# A nanobody interface on a Chryseobacterium KTSC domain-containing protein

The target was a KTSC domain-containing protein from an unclassified Chryseobacterium, and the sequence used may represent just one of its domains. The site combined a helical surface with neighbouring strands and loops. All structures and binding outcomes described here were computed, and none was measured experimentally.

Target sequence: MTYNLKNVKDLGNIKEVKFEIETYIDDVLSETNDETYLFYYNRSNQIEKIQHKGEKENILENLLPSAVESFKNFAGKLVNDTKINANKVS

Starting nanobody (VHH): QVQLVESGGGLVQPRGSLRLSCAASGFSFSLYNMSWYRQAPGKEREMVSTISNIFDSTNYSDSVKGRFTISRDNAKNTVYLHMNSLKPEDTAVYYCNARNLDGNPWGQGTQVTVSS

This is the structural model for those sequences.
């Protein structure tokens, strides 16, 4: 799967992140879907959990360790990015 | 403003090698997947390779698999294309671009010419 960033909404301790997700079968693009995730950060800007919007499961608890590391790396880049964070409303 | 500046092109012998660079600015480079495209005269622009920022995955068109390698350096806001075993049919202007970036302009590109 390939996750292409589409949009970020800054909600304070939570960032609402929309991805375009491409699913490949045998290196051929099979499906494209948009999915929205909620990234929850603690007061030290460390990622605590990630949920699919509308669901309560923390996906970091159910992924393989390498996938968890990949999401955590992205979450760190996201919370520290000045251009994305400058897009706050009020 | 978004800027994408390609460099590293030139005239090269068949079976030769080149490394292209793309310097990016004006957007959150490390958050976006980056692609290389190419366009030969009289042809449509085609995707060559993509590098993803999640799962560290890469994708290549069939015409370049095994010969080209895409990489990125987030500290330098730069994406690279290492091209080996070059053929005359690789002659084109090469462009980099960010996936799904709003106001996603094409740069001037960099010309690669593989002599016959």
């Amino acid at each position: 799967m390939t996750y292409n960033l589409k949009n970020v909404k800054d909600l304070g301790n939570i960032k609402e992140v929309k991805f375009e997700i491409e699913t490949y079968i045998d290196d051929v693009l099979s499906e494209t879907n948009d999915e929205t995730y909620l990234f929850y950060y603690n007061r030290s800007n460390q990622i605590e959990k990630i949920q699919h919007k509308g669901e309560k499961e923390n996906i970091l608890e159910n992924l393989l360790p390498s996938a968890v590391e990949s999401f955590k790396n992205f979450a760190g880049k996201l919370v520290n990015d000045t251009k994305i964070n400058a897009n706050k409303v009020s | 403003q978004v800027q994408l500046v390609e460099s590293g092109g030139g005239l090269v012998q068949p079976r030769g090698s080149l490394r292209l660079s793309c310097a990016a600015s004006g957007f959150s480079f490390s958050l976006y997947n980056m692609s290389w495209y190419r366009q030969a005269p009289g042809k449509e622009r085609e995707m060559v390779s993509t590098i993803s920022n999640i799962f560290d995955s890469t994708n290549y068109s069939d015409s370049v698999k095994g010969r080209f390698t895409i990489s990125r350096d987030n500290a330098k806001n730069t994406v690279y294309l290492h091209m080996n075993s070059l053929k005359p049919e690789d002659t084109a202007v090469y462009y980099c671009n960010a996936r799904n970036l709003d106001g996603n302009p094409w740069g001037q590109g960099t010309q690669v010419t593989v002599s016959s």

Residues are numbered sequentially along each chain, rather than by an antibody scheme, and belong to the binder unless marked as the target's. Each step applied swaps to the best design so far, called the parent sequence, and was judged against it.

## CDR2 and the target's strands

The first step combined I54L and N59H in CDR2. I54 lay against target Y3, F19 and F74, while N59 had no lasting contact. This variant was predicted to bind more strongly than the starting design, and it became the parent sequence. L54 kept the aromatic neighbours and added target S70 and F71, and H59 rested against target Y24 and D27. Broader contact at either position may have helped, despite D62 now lying near the like charge of target D27.

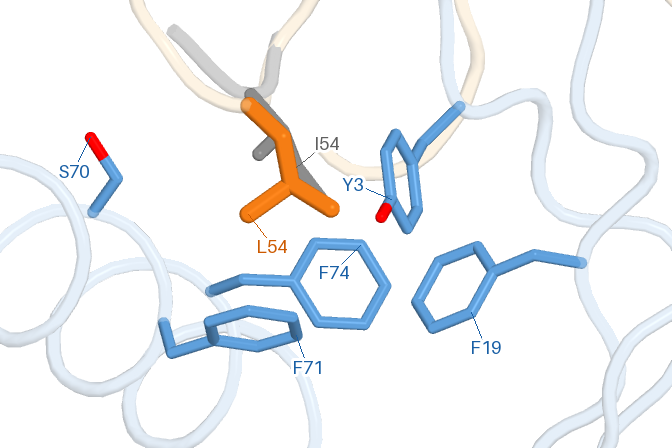
The I54L swap beside target Y3, F19, S70, F71 and F74, with the old side chain gray, the new one orange and target residues blue. Dashes in these pictures mark polar contacts in a single prediction; only those that persist from model to model count as bonds in the text.

The next step paired the reversal H59N with N100G in CDR3. H59 had touched target Y24 and D27, and N100 had hydrogen-bonded to target E20. Given these swaps, the binder was expected to bind the target worse, and both were discarded. N59 found a hydrogen bond to target T2, while G100 only grazed target L5 and K6. Losing either the histidine ring or the bond to E20 could have explained the decline.

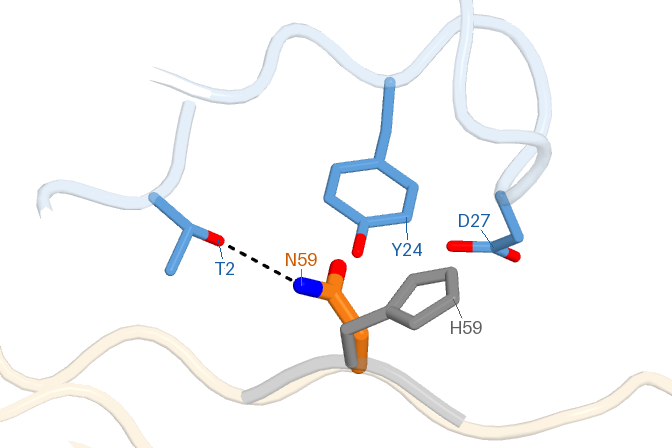
H59N with target T2, Y24 and D27.

Y32H in CDR1 and R99H in CDR3 followed. Y32 had leaned on target L5, and R99 had touched target N4 and formed salt bridges with target E20 and E22. Versus the parent sequence, this variant was modelled as a far weaker binder, and it was dropped. No reliable placement on the target emerged. Histidine, shorter than arginine and mostly uncharged, presumably served the glutamates poorly, though the loss of tyrosine may also have mattered.

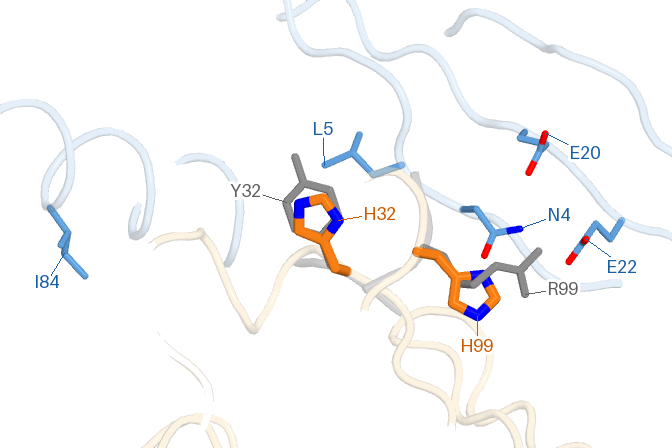
R99H and Y32H with target N4, L5, E20, E22 and I84.

N33S in CDR1 was then tried with S57T in CDR2. N33 had hydrogen-bonded to target N4 and the backbone of target Y3, whereas S57 only brushed target M1. Stronger binding than the parent's was expected, and both swaps were carried forward. S33 preserved the asparagine's bonds, and new hydrogen bonds reached the target backbone from T57 at M1, S52 at Y3 and N100 at L5. A closer fit along this strand plausibly outweighed L54 losing target F74 and R99 losing target N4.

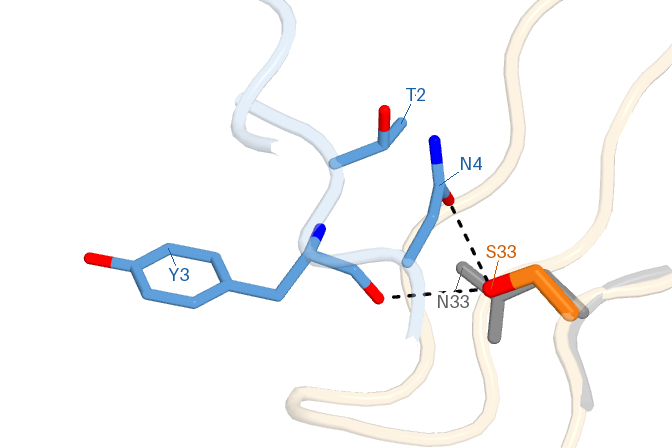
N33S with target T2, Y3 and N4.

## The helical surface

The next step introduced L31D in CDR1 and F55S in CDR2. L31 had nestled among target F74, K77, L78 and D81, and F55 among target Y3, A67, S70 and F71. With these swaps, the binder was predicted to bind far worse, so the parent sequence stood. The complex could not be modelled with confidence. Both swaps replaced hydrophobic bulk with polar groups, and the aspartate may also have been repelled by target D81.

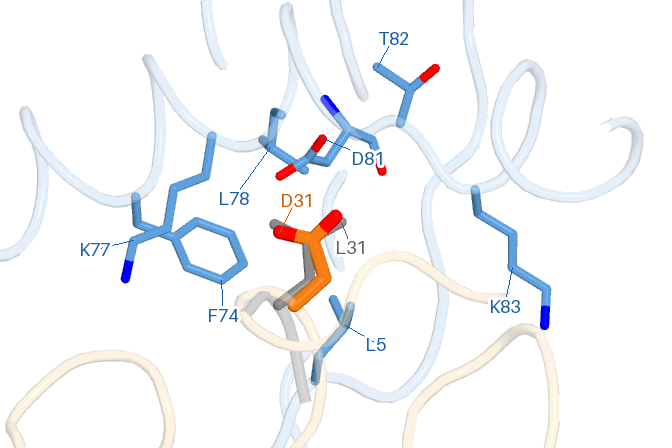
L31D, with the variant laid onto the earlier design's pose, beside target L5, F74, K77, L78 and D81.

N53A was tested alone, at a CDR2 position that only skimmed target Y3 and F74. Versus the parent sequence, this variant was computed to be the stronger binder, and it took over as parent. A53 itself scarcely reached target K77, but S30 gained a backbone hydrogen bond to that lysine, L31 reached target I84, and L54 regained target F74 while leaving target S70. The backbone bonds made by S52 and T57 disappeared. The smaller side chain may have let the loops settle against the helical surface.

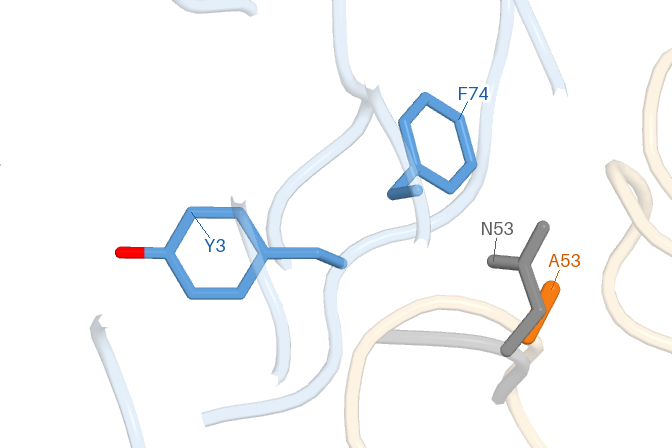
N53A with target Y3 and F74.

L54M and F55W came next. L54 had contacted target Y3, F19, F71 and F74, and F55 had contacted target Y3, A67, S70 and F71. The variant was expected to show weaker binding than the parent and was set aside. M54 retained the leucine's partners and added target S70, but W55 kept only S70. The larger indole apparently did not fit where the phenyl ring had, although methionine's share was not isolated.

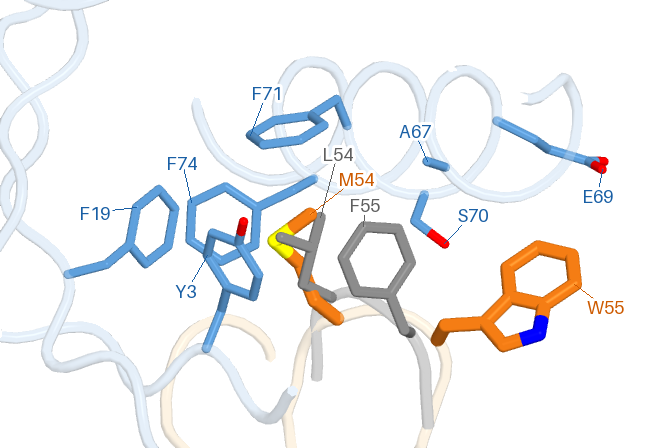
L54M and F55W with target Y3, F19, A67, S70, F71 and F74.

Another step joined A53S to L54F, changing the alanine that grazed target K77 and the leucine among the target's aromatic rings. So altered, the binder was predicted to bind worse, and neither swap was kept. S53 made a backbone hydrogen bond to target K77, and F54 added target S70 to the leucine's contacts, but F55 lost target F71. Adjacent phenylalanines may have competed for space.

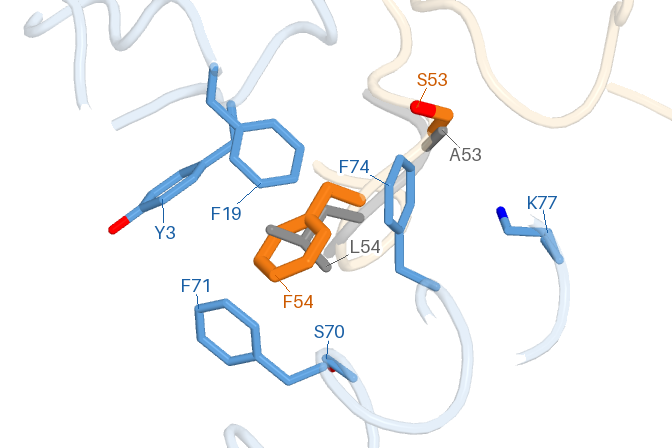
L54F and A53S with target Y3, F19, S70, F71, F74 and K77.

## CDR3 and CDR1

N100M replaced an asparagine that lay against target K6 and hydrogen-bonded to target E20 and the backbone of target L5. Against the parent sequence, the variant was modelled as a much weaker binder, and it was rejected. M100 held no persistent contact with the target. Methionine lacks the amide that both donates and accepts hydrogen bonds, which likely explained the loss.

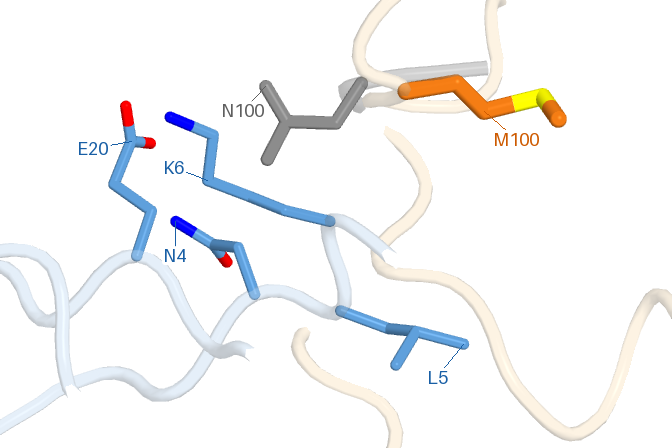
N100M with target N4, L5, K6 and E20.

L31F enlarged the leucine seated among target F74, K77, L78, D81 and I84. Weaker binding than the parent's was predicted, and leucine stayed. F31 touched the same residues, but the backbone bond from S30 to target K77 was lost. The ring may have nudged CDR1 out of position without gaining new partners.

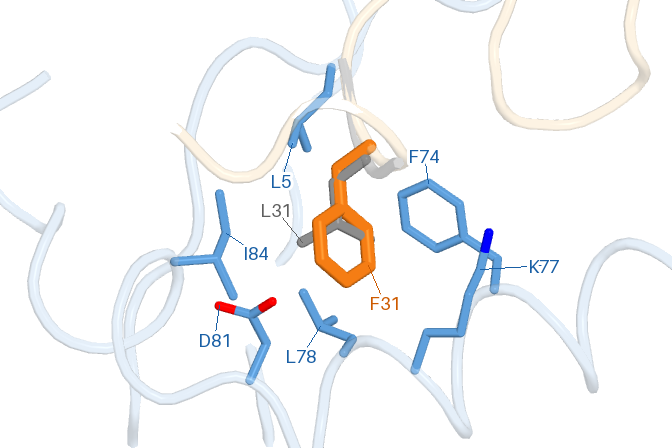
L31F with target L5, F74, K77, L78, D81 and I84.

F27A and L31A then trimmed CDR1, where F27 had only brushed target K83 and L31 had occupied its helical pocket. With both alanines, the binder was expected to bind far worse, and the variant was abandoned. Its position on the target was uncertain. Alanine probably left the pocket underfilled, though F27 might also have supported the loop's shape.

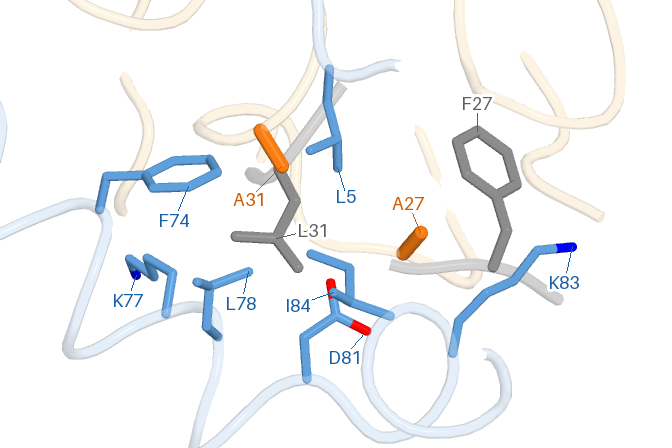
L31A and F27A with target L5, F74, K77, L78, D81, K83 and I84.

L31S was combined with S33T, altering the pocket leucine and the serine hydrogen-bonded to target N4. Versus the parent sequence, this was computed to be a far weaker binder, and it was not retained. No dependable pose was found. Serine seemed ill suited to the hydrophobic pocket, and threonine's extra methyl group may have crowded the target strand.

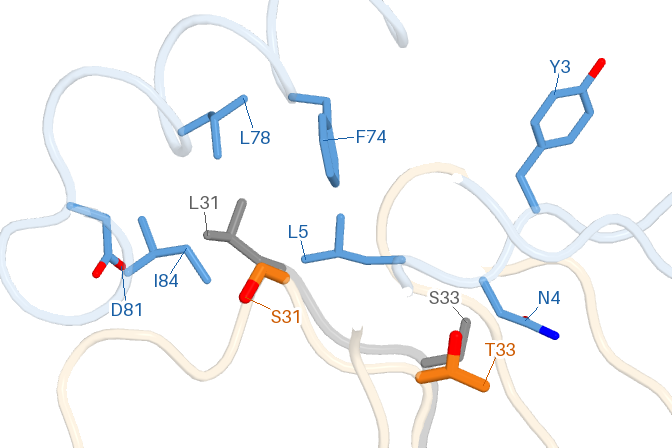
L31S and S33T, with the variant laid onto the earlier design's pose, beside target Y3, N4, L5, F74, L78, D81 and I84.

The same positions, facing the pocket and target N4, next received L31F and S33R. Much weaker binding was predicted, leaving the parent sequence unchanged. Again the binder could not be placed reliably. Because L31F alone had cost less, arginine probably added to the damage, perhaps by being too long for the space beside the strand.

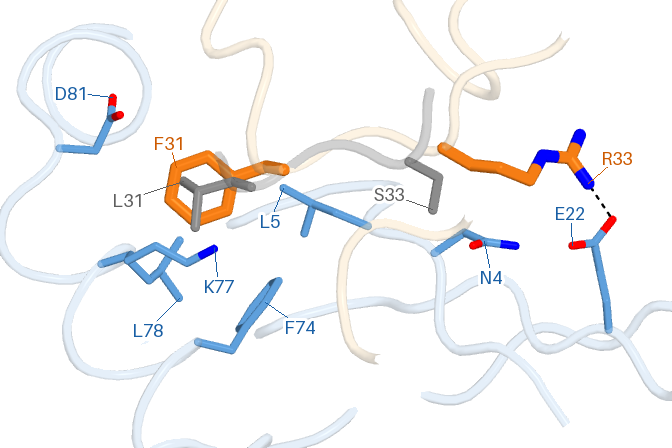
L31F and S33R with target N4, L5, E22, F74, K77, L78 and D81.

F27W and S28F changed the residue grazing target K83 and the serine hydrogen-bonded to target D81. Given this pair, the binder was predicted to bind worse, and both were discarded. W27 reached target I84, but F28 made only faint contact with target D81. The added hydrophobic contact perhaps failed to repay the lost hydrogen bond.

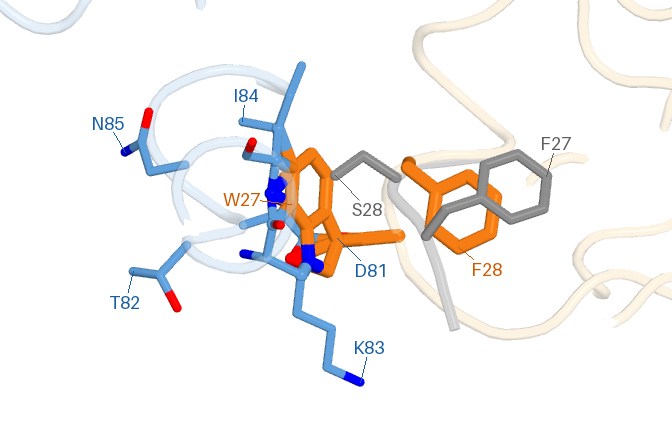
F27W and S28F, with the old binder laid onto the new pose, beside target D81, T82, K83, I84 and N85.

## Along the target's N-terminal strand

L31I was paired with S52F in CDR2. L31 had filled the helical pocket, while S52 lightly touched target T2, Y3 and N4. Relative to the parent sequence, the variant was modelled as a far weaker binder, and it was dropped. I31 gained target L5 but lost target D81 and I84, F52 pressed against target T2 and N4, and the hydrogen bonds around target D81 rearranged. Either isoleucine's different branching or the ring beside the strand could have shifted the binder.

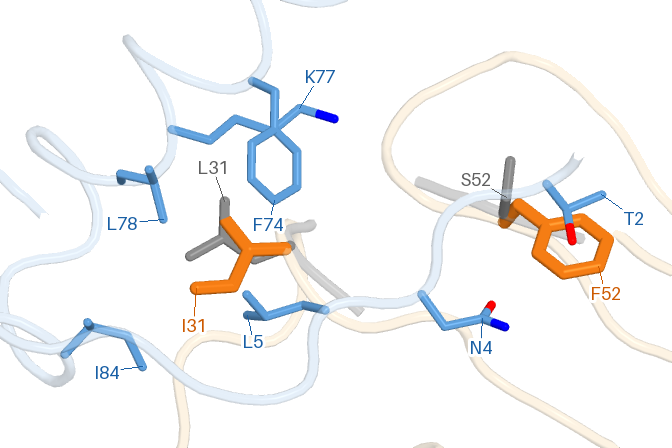
L31I and S52F with target T2, N4, L5, F74, K77, L78 and I84.

N100G was then tested alone, removing the side chain that engaged target L5, K6 and E20. Far weaker binding than the parent's was expected, so asparagine remained. G100 merely skimmed target L5 and K6. Since both glycine and methionine fared badly here, the amide's hydrogen bonds seemed to matter more than bulk.

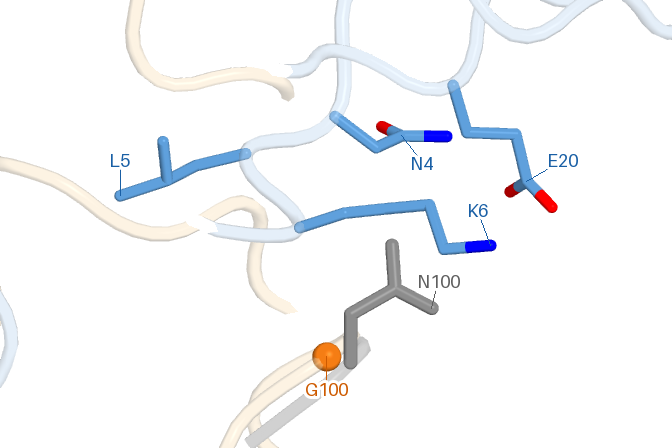
N100G with target N4, L5, K6 and E20.

## The interface as a whole

The best design was the one produced by the N53A step, carrying N33S, N53A, I54L, S57T and N59H. It was predicted to bind far better than the starting nanobody, and its interface was modelled with confidence.

Final sequence: QVQLVESGGGLVQPRGSLRLSCAASGFSFSLYSMSWYRQAPGKEREMVSTISALFDTTHYSDSVKGRFTISRDNAKNTVYLHMNSLKPEDTAVYYCNARNLDGNPWGQGTQVTVSS

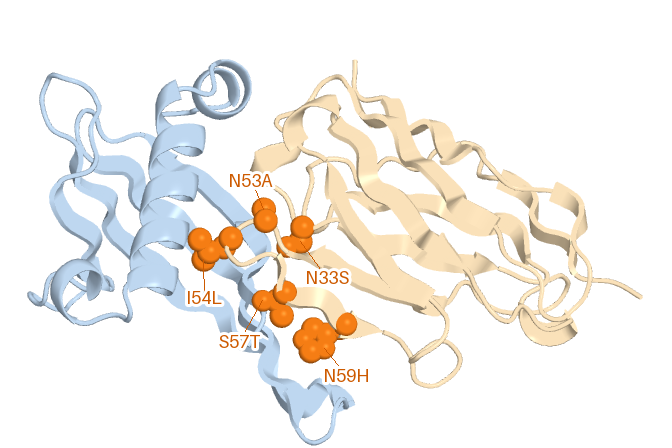
The whole final complex, with the target pale blue, the binder pale orange and side chains that differ from the start as orange spheres.

On the hydrophobic side of the site, the predictions favored leucine at position 31, among target F74, K77, L78, D81 and I84, together with L54 and F55 against the aromatic patch around target Y3 and F71. Along the strands they favored N100 bonding to target L5 and E20, R99 pairing with target E20 and E22, and small residues at 33 and 52. The preferred design also had a small A53, with Y32 against target L5, H59 against target Y24, S28 bonded to target D81 and the framework's K65 paired with target D27.

The clearest things to avoid, because single swaps isolated them, were losing the amide at 100 and enlarging 31 to phenylalanine. From paired swaps, the predictions argued more tentatively against small or polar residues at 31 and 55, larger aromatics at 54 and 55, bulk at 28, 33 and 52, and giving up the positive charge at 99.